Editing a minibinder against a bacterial Ig-like domain

The target is a bacterial Ig-like domain-containing protein from Rhodobacterales.

Target sequence: MTLKIKQGETLSWSVEDDSGDISGTVIEAALLGNGFYQTLVITPIDLTVGTYEISATDTSGFPTGSLSCDIRYTAGGIVVATDTFYVEVLKGVTRT

Starting binder: QKRRQVYIFRLVNAKDPEARREAIESLEAAKGLVSPKRYARFKRMQEEKEKKGLMIIFPVLYVN

Modelled complex:
């Protein structure tokens, strides 16, 4: 599964977890590849129903190409993660 | 649902033909993956976004 963004585009994804209440879970996400590693910002929306936002405010420094991504969950000392998905970074053309 | 699912709601421009096709296909695929109640809510979300010139691509992730 691949999601596409353009360099400089604000990355903002709303996320819903079907397990319901994930209060007390530490949620982390990151991009990895092409000599680049960047953590993403996690902002709770309503953790009692499993909703949060994944974002990056400045993607202008992201390398073009395919980056690997997953979401990690830590609760009660147990760490699990989603399957890896990919973020394809495209070069933007506007105002350049 | 046997495995924990995580849904990403990716907003796209409804006037982009490729993005629109992906959004329609992802919602149809979700019908076989999620409960009828959740599918109905996703369909309603899609209808509301279309009124604003947007659509949602609904990728489903699994937690191990």
């Amino acid at each position: 599964m691949t999601l596409k963004i353009k360099q400089g585009e604000t990355l903002s994804w709303s996320v819903e977890d079907d397990s319901g209440d994930i209060s007390g879970t530490v949620i982390e996400a990151a991009l990895l590849g092409n000599g680049f590693y960047q953590t993403l910002v996690i902002t709770p929306i309503d953790l009692t129903v499993g909703t949060y936002e994944i974002s990056a405010t400045d993607t202008s420094g992201f390398p073009t190409g395919s980056l690997s991504c997953d979401i990690r969950y830590t609760a009660g000392g147990i760490v699990v993660a989603t399957d890896t998905f990919y973020v394809e970074v495209l070069k933007g053309v506007t105002r350049t | 649902q046997k495995r924990r699912q995580v849904y990403i709601f990716r907003l796209v421009n409804a006037k982009d033909p490729e993005a629109r096709r992906e959004a329609i296909e992802s919602l149809e695929a979700a019908k076989g993956l999620v409960s009828p109640k959740r599918y109905a809510r996703f369909k309603r979300m899609q209808e509301e976004k279309e009124k604003k010139g947007l659509m949602i691509i609904f990728p489903v992730l699994y937690v191990n």

All structures and binding effects described here came from computation rather than measurement.

The first variant, V63W, was predicted to bind much worse than the starting binder, which served as the initial template. The binder's V63, in a loop, had rested against the target's V80. With tryptophan there, the complex could not be modelled reliably, so excess bulk is only a plausible explanation.

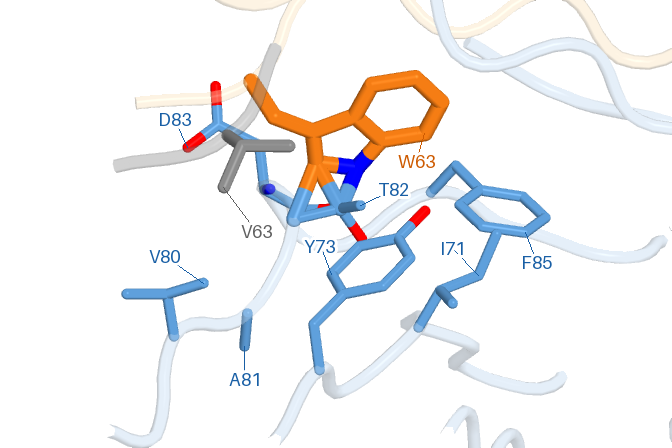
V63W beside target V80, A81 and T82, with the old side chain in gray, the new one in orange and target residues in blue. Only one of the repeated predictions is pictured each time, with dashes for its possible hydrogen bonds; the text counts only contacts that most of the models share.

R4F sent computed binding sharply down. The binder's loop residue R4 had formed a salt bridge with target D17 and lain against S19 and Y73. Phenylalanine touched the same residues but could not pair with the acid, a loss that new contacts elsewhere apparently did not repay.

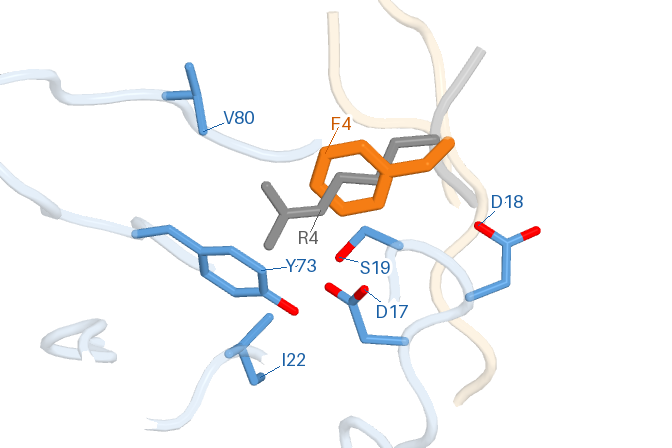
R4F with target D17, S19 and Y73.

With Y62E, computed binding went down. This position in the binder's second strand kept its backbone hydrogen bond to target D83, but glutamate put a negative charge close to that aspartate. Repulsion was the likely cost.

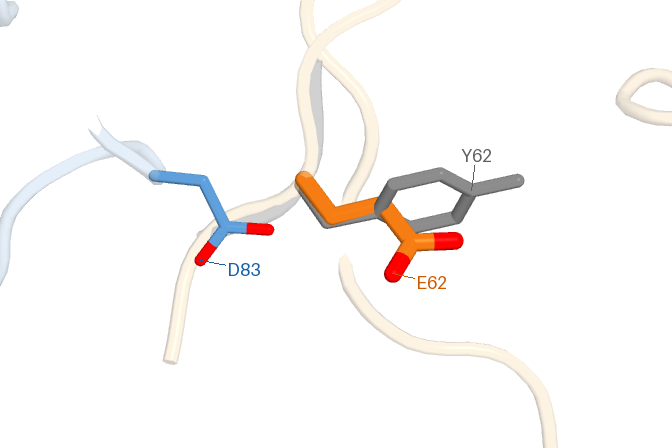
Y62E next to target D83.

E22M was predicted to bind better and became the template. In the binder's first helix, E22 had made no lasting target contact, and methionine only grazed target T2. Binder V6 also picked up a contact with target T82. Removing a charge near this acidic target may have helped, but such small contact changes do not settle the cause.

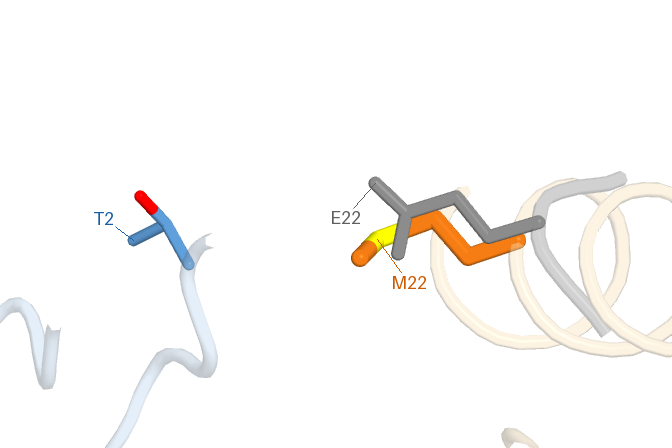
E22M near target T2.

F9Q, made on the new template, lowered computed binding. In the binder's first strand, F9 had made a backbone hydrogen bond to target S14 and covered S14 and E16. Glutamine kept these and added a hydrogen bond to E16, while binder P59 lost touch with target L3. The flat aromatic ring probably suited this surface better than a flexible side chain.

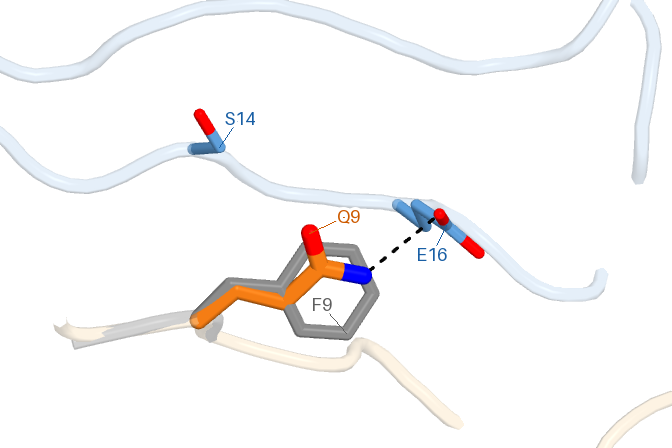
F9Q with target S14 and E16.

A19E left computed binding essentially unchanged and was not kept. Neither alanine nor glutamate at this position in the binder's first helix engaged the target consistently.

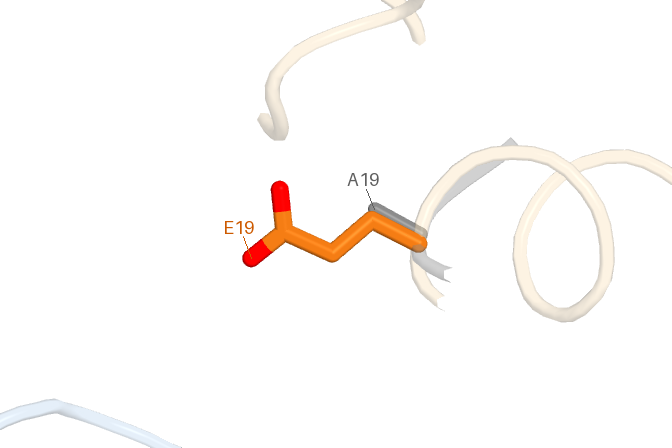
A19E, with no target residue near enough to be drawn.

For Y7F, computed binding fell steeply. The binder's Y7, in the first strand, had lain across target E16 and D18. Phenylalanine preserved the backbone hydrogen bond to E16 but lost the side-chain packing. Since only a hydroxyl was removed, that group presumably helped seat the ring among the acids.

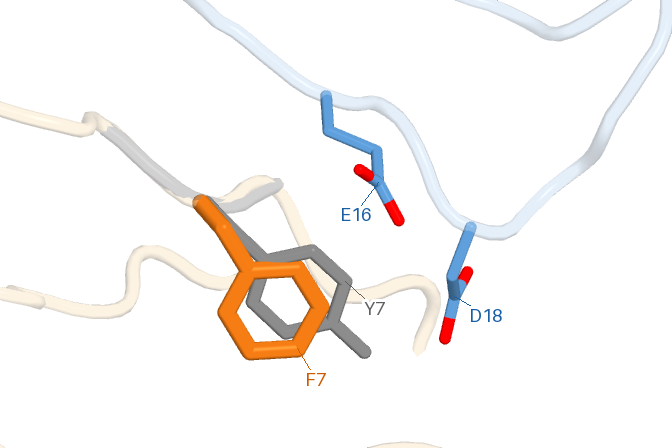
Y7F with target E16 and D18.

The Q5Y variant was predicted to bind far worse. At the start of the binder's first strand, Q5 had held target D18 through hydrogen bonds and packing. Tyrosine retained only the backbone-to-backbone bond, and binder R3 lost its salt bridge with target D83. Glutamine seemed to fit this spot in a way the ring did not.

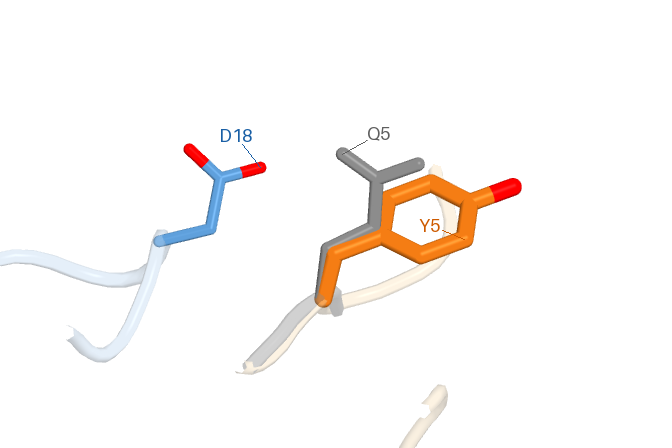
Q5Y beside target D18.

V6N brought a large drop in computed binding. The binder's V6, in the first strand, had nestled against target D17 and T82. Asparagine touched V15, D17 and Y73 instead, even hydrogen bonding to D17 and Y73, but binder R10 lost its links to the target's K4 backbone and E9. Valine's compact, branched shape favors strands and may have kept this one properly seated.

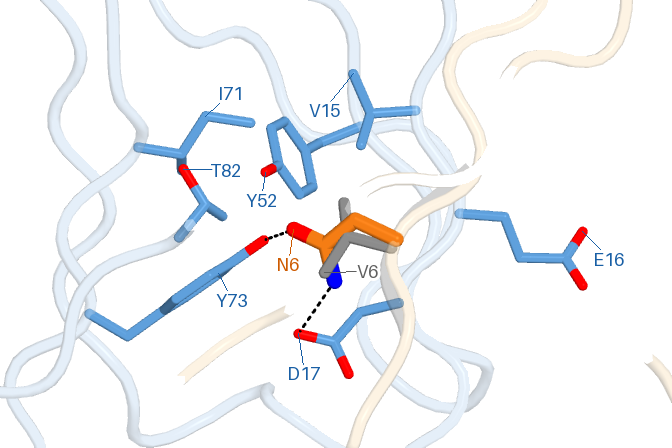
V6N among target V15, D17, Y73 and T82.

Q5R drove computed binding far down. Arginine kept the backbone pairing and packing with target D18 and added a salt bridge to it, but another hydrogen bond to D18 disappeared, as did binder V6's contact with target T82. Tyrosine had lost that hydrogen bond too, suggesting that local geometry mattered more than opposite charge.

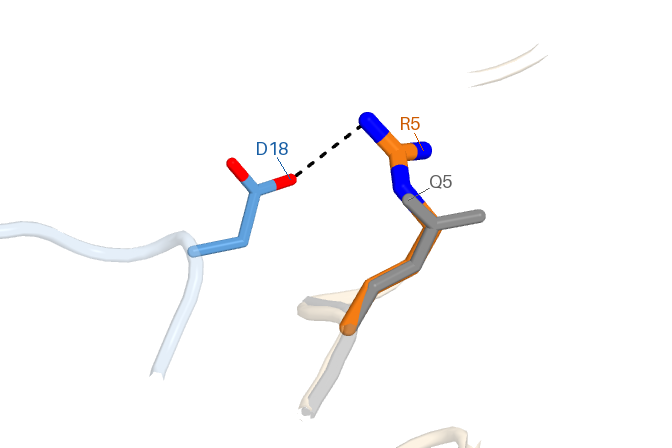
Q5R beside target D18.

With F9M, the binder was predicted to bind much worse. Methionine maintained the contacts with target S14 and E16 and also reached V15, yet binder V6 came away from target T82 and binder Y7 from D18. Taken with F9Q, this pointed to a need for the ring's shape, beyond simple hydrophobicity.

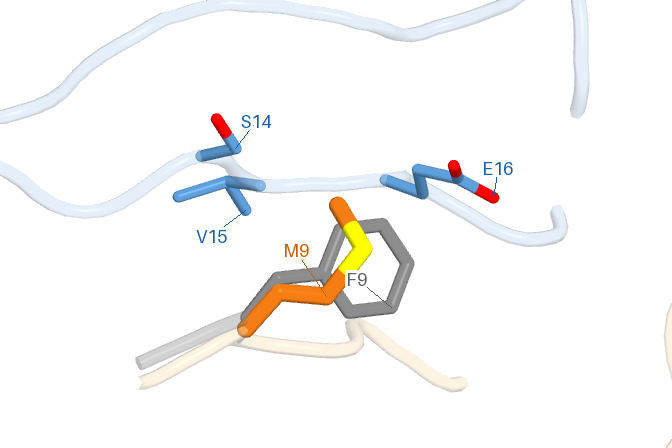
F9M with target S14, V15 and E16.

Computed binding went down with R4T. Threonine touched target D18 and S19 but gave up arginine's salt bridge with D17 and its reach to Y73. Both replacements at binder position 4 had removed that charge pair, making it the likeliest common cause.

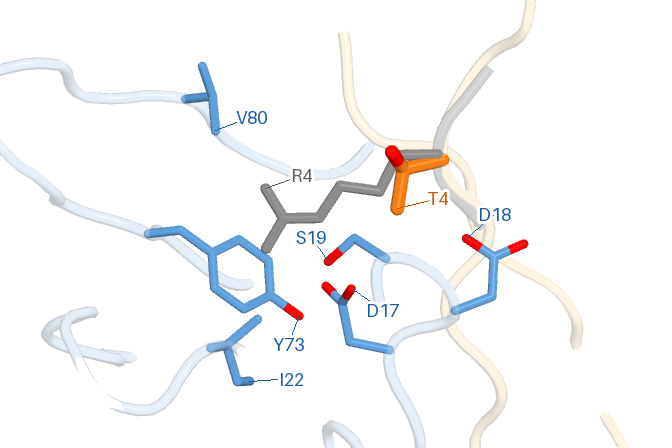
R4T with target D17, D18, S19 and Y73.

V6L reduced computed binding greatly. Like asparagine, leucine met target V15, D17 and Y73 and left T82. Elsewhere, binder R10 and E18 lost their salt bridges with target E9 and K4, respectively. A polar and a nonpolar replacement had now fared similarly, so valine's size and branching were probably what counted.

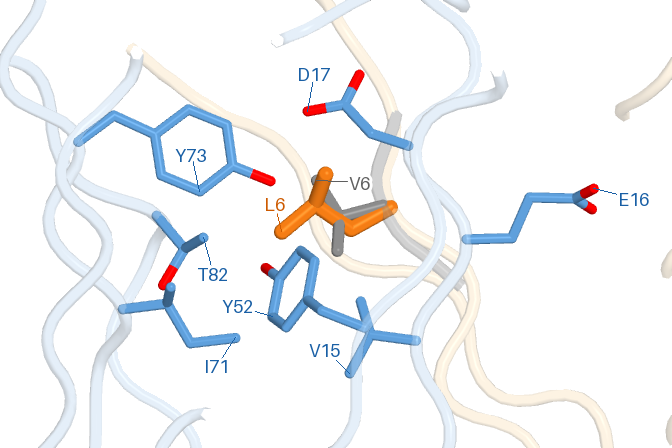
V6L among target V15, D17, Y73 and T82.

L61K was predicted to bind far worse. The binder's L61, in the second strand, had sat against target M1, T82 and F85, a largely nonpolar patch. The lysine variant gave no trustworthy binding arrangement, perhaps because burying a charge there was too costly.

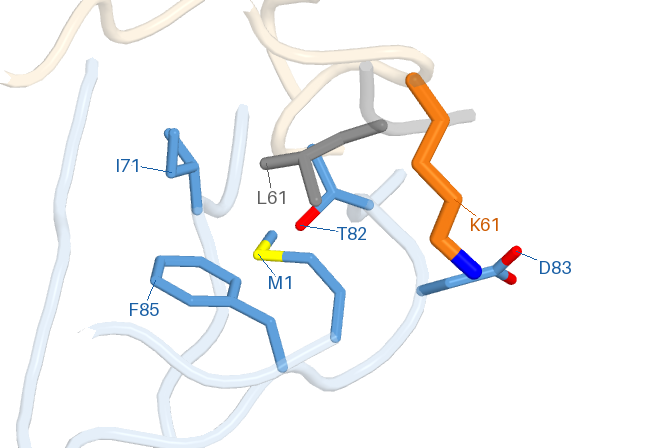
L61K laid onto the template's pose, near target M1, T82 and F85.

K2I made no appreciable difference to computed binding, and the template stayed as it was. The binder's loop residue K2 had merely brushed target D18, and isoleucine found no regular partner, so little seemed to be at stake.

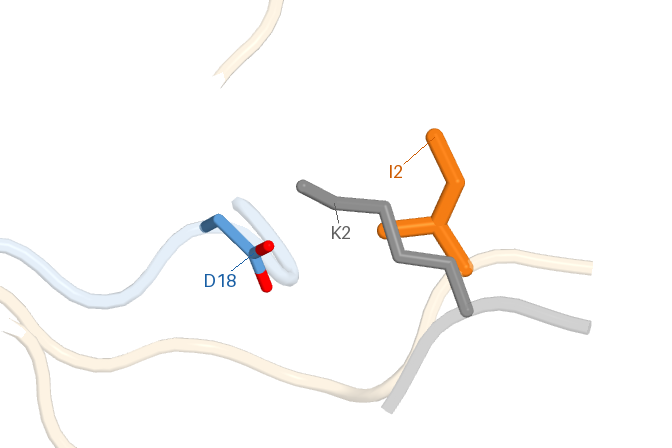
K2I near target D18.

Y7R cut computed binding severely. Although arginine looked complementary to target E16 and D18, it formed no salt bridge with either and kept only the backbone hydrogen bond to E16. As with Y7F, the side-chain packing vanished, suggesting that the site needed ring and hydroxyl together.

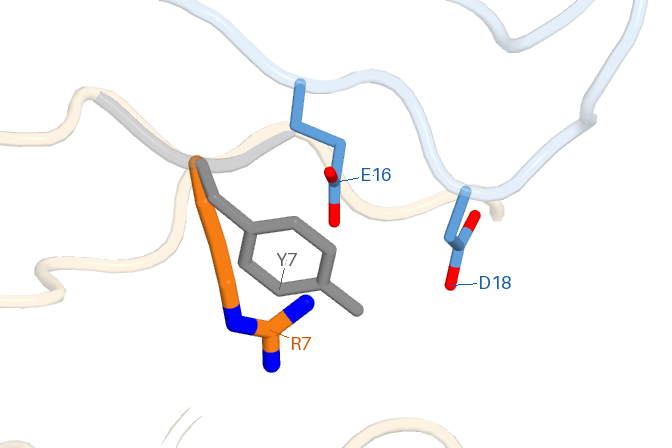
Y7R with target E16 and D18.

P59I raised computed binding and was carried forward. Isoleucine, in the binder's second strand, lay against target M1 and L3 just as proline had. Binder Y7 gained a hydrogen bond to target D18, while binder R3 lost its salt bridge with target D83 and binder Q5 its packing on D18. These exchanges do not clearly explain the gain, but isoleucine suits a strand better than proline and restores a backbone NH.

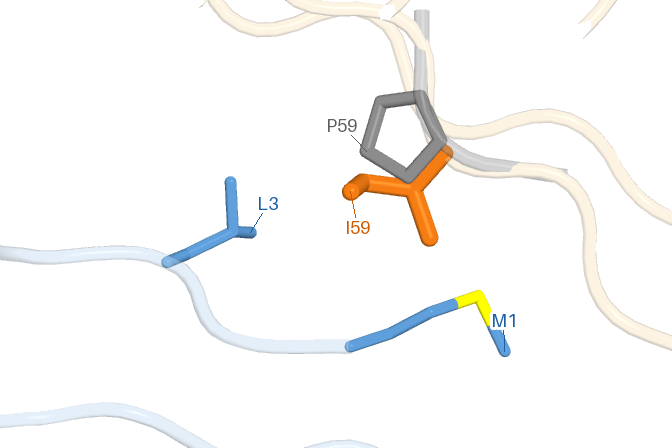
P59I with target M1 and L3.

The best design overall was E22M+P59I, which was predicted to bind far better than the starting binder.

Final binder: QKRRQVYIFRLVNAKDPEARRMAIESLEAAKGLVSPKRYARFKRMQEEKEKKGLMIIFIVLYVN

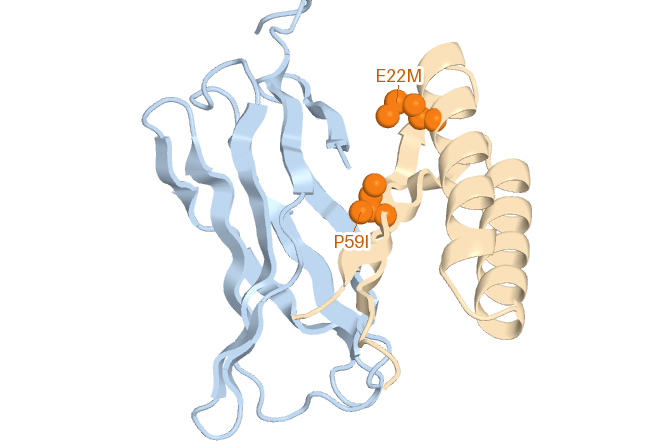
The final complex, with the target in pale blue, the binder in pale orange and the edited side chains as orange spheres.

The predictions favored a binder that paired its backbone with the target in two places: binder Q5, Y7 and F9 along target D18, E16 and S14, and binder Y62 and N64 along target D83 and A81. On the first stretch, they favored a positive residue at binder position 4 to meet target D17, then glutamine at 5, compact valine at 6, tyrosine with its hydroxyl at 7 and an aromatic ring at 9.

The modelled nonpolar contacts came from binder I8 against target W13, V15 and F85, a strand-friendly isoleucine at 59 against M1 and L3, leucine at 61 against M1, T82 and F85, and a small valine at 63 against V80. Around them, binder R10 paired with target E9, E18 with K4, and R38 and R41 with E16, although these residues and I8 were never edited. Methionine was preferred over glutamate at binder position 22, while positions 2 and 19 tolerated the edits tried.

The predictions argued against an acid next to target D83, a charge at binder position 61 and a bulky ring at 63. They also argued against giving up a well-fitting side chain in the first strand for an extra hydrogen bond or salt bridge.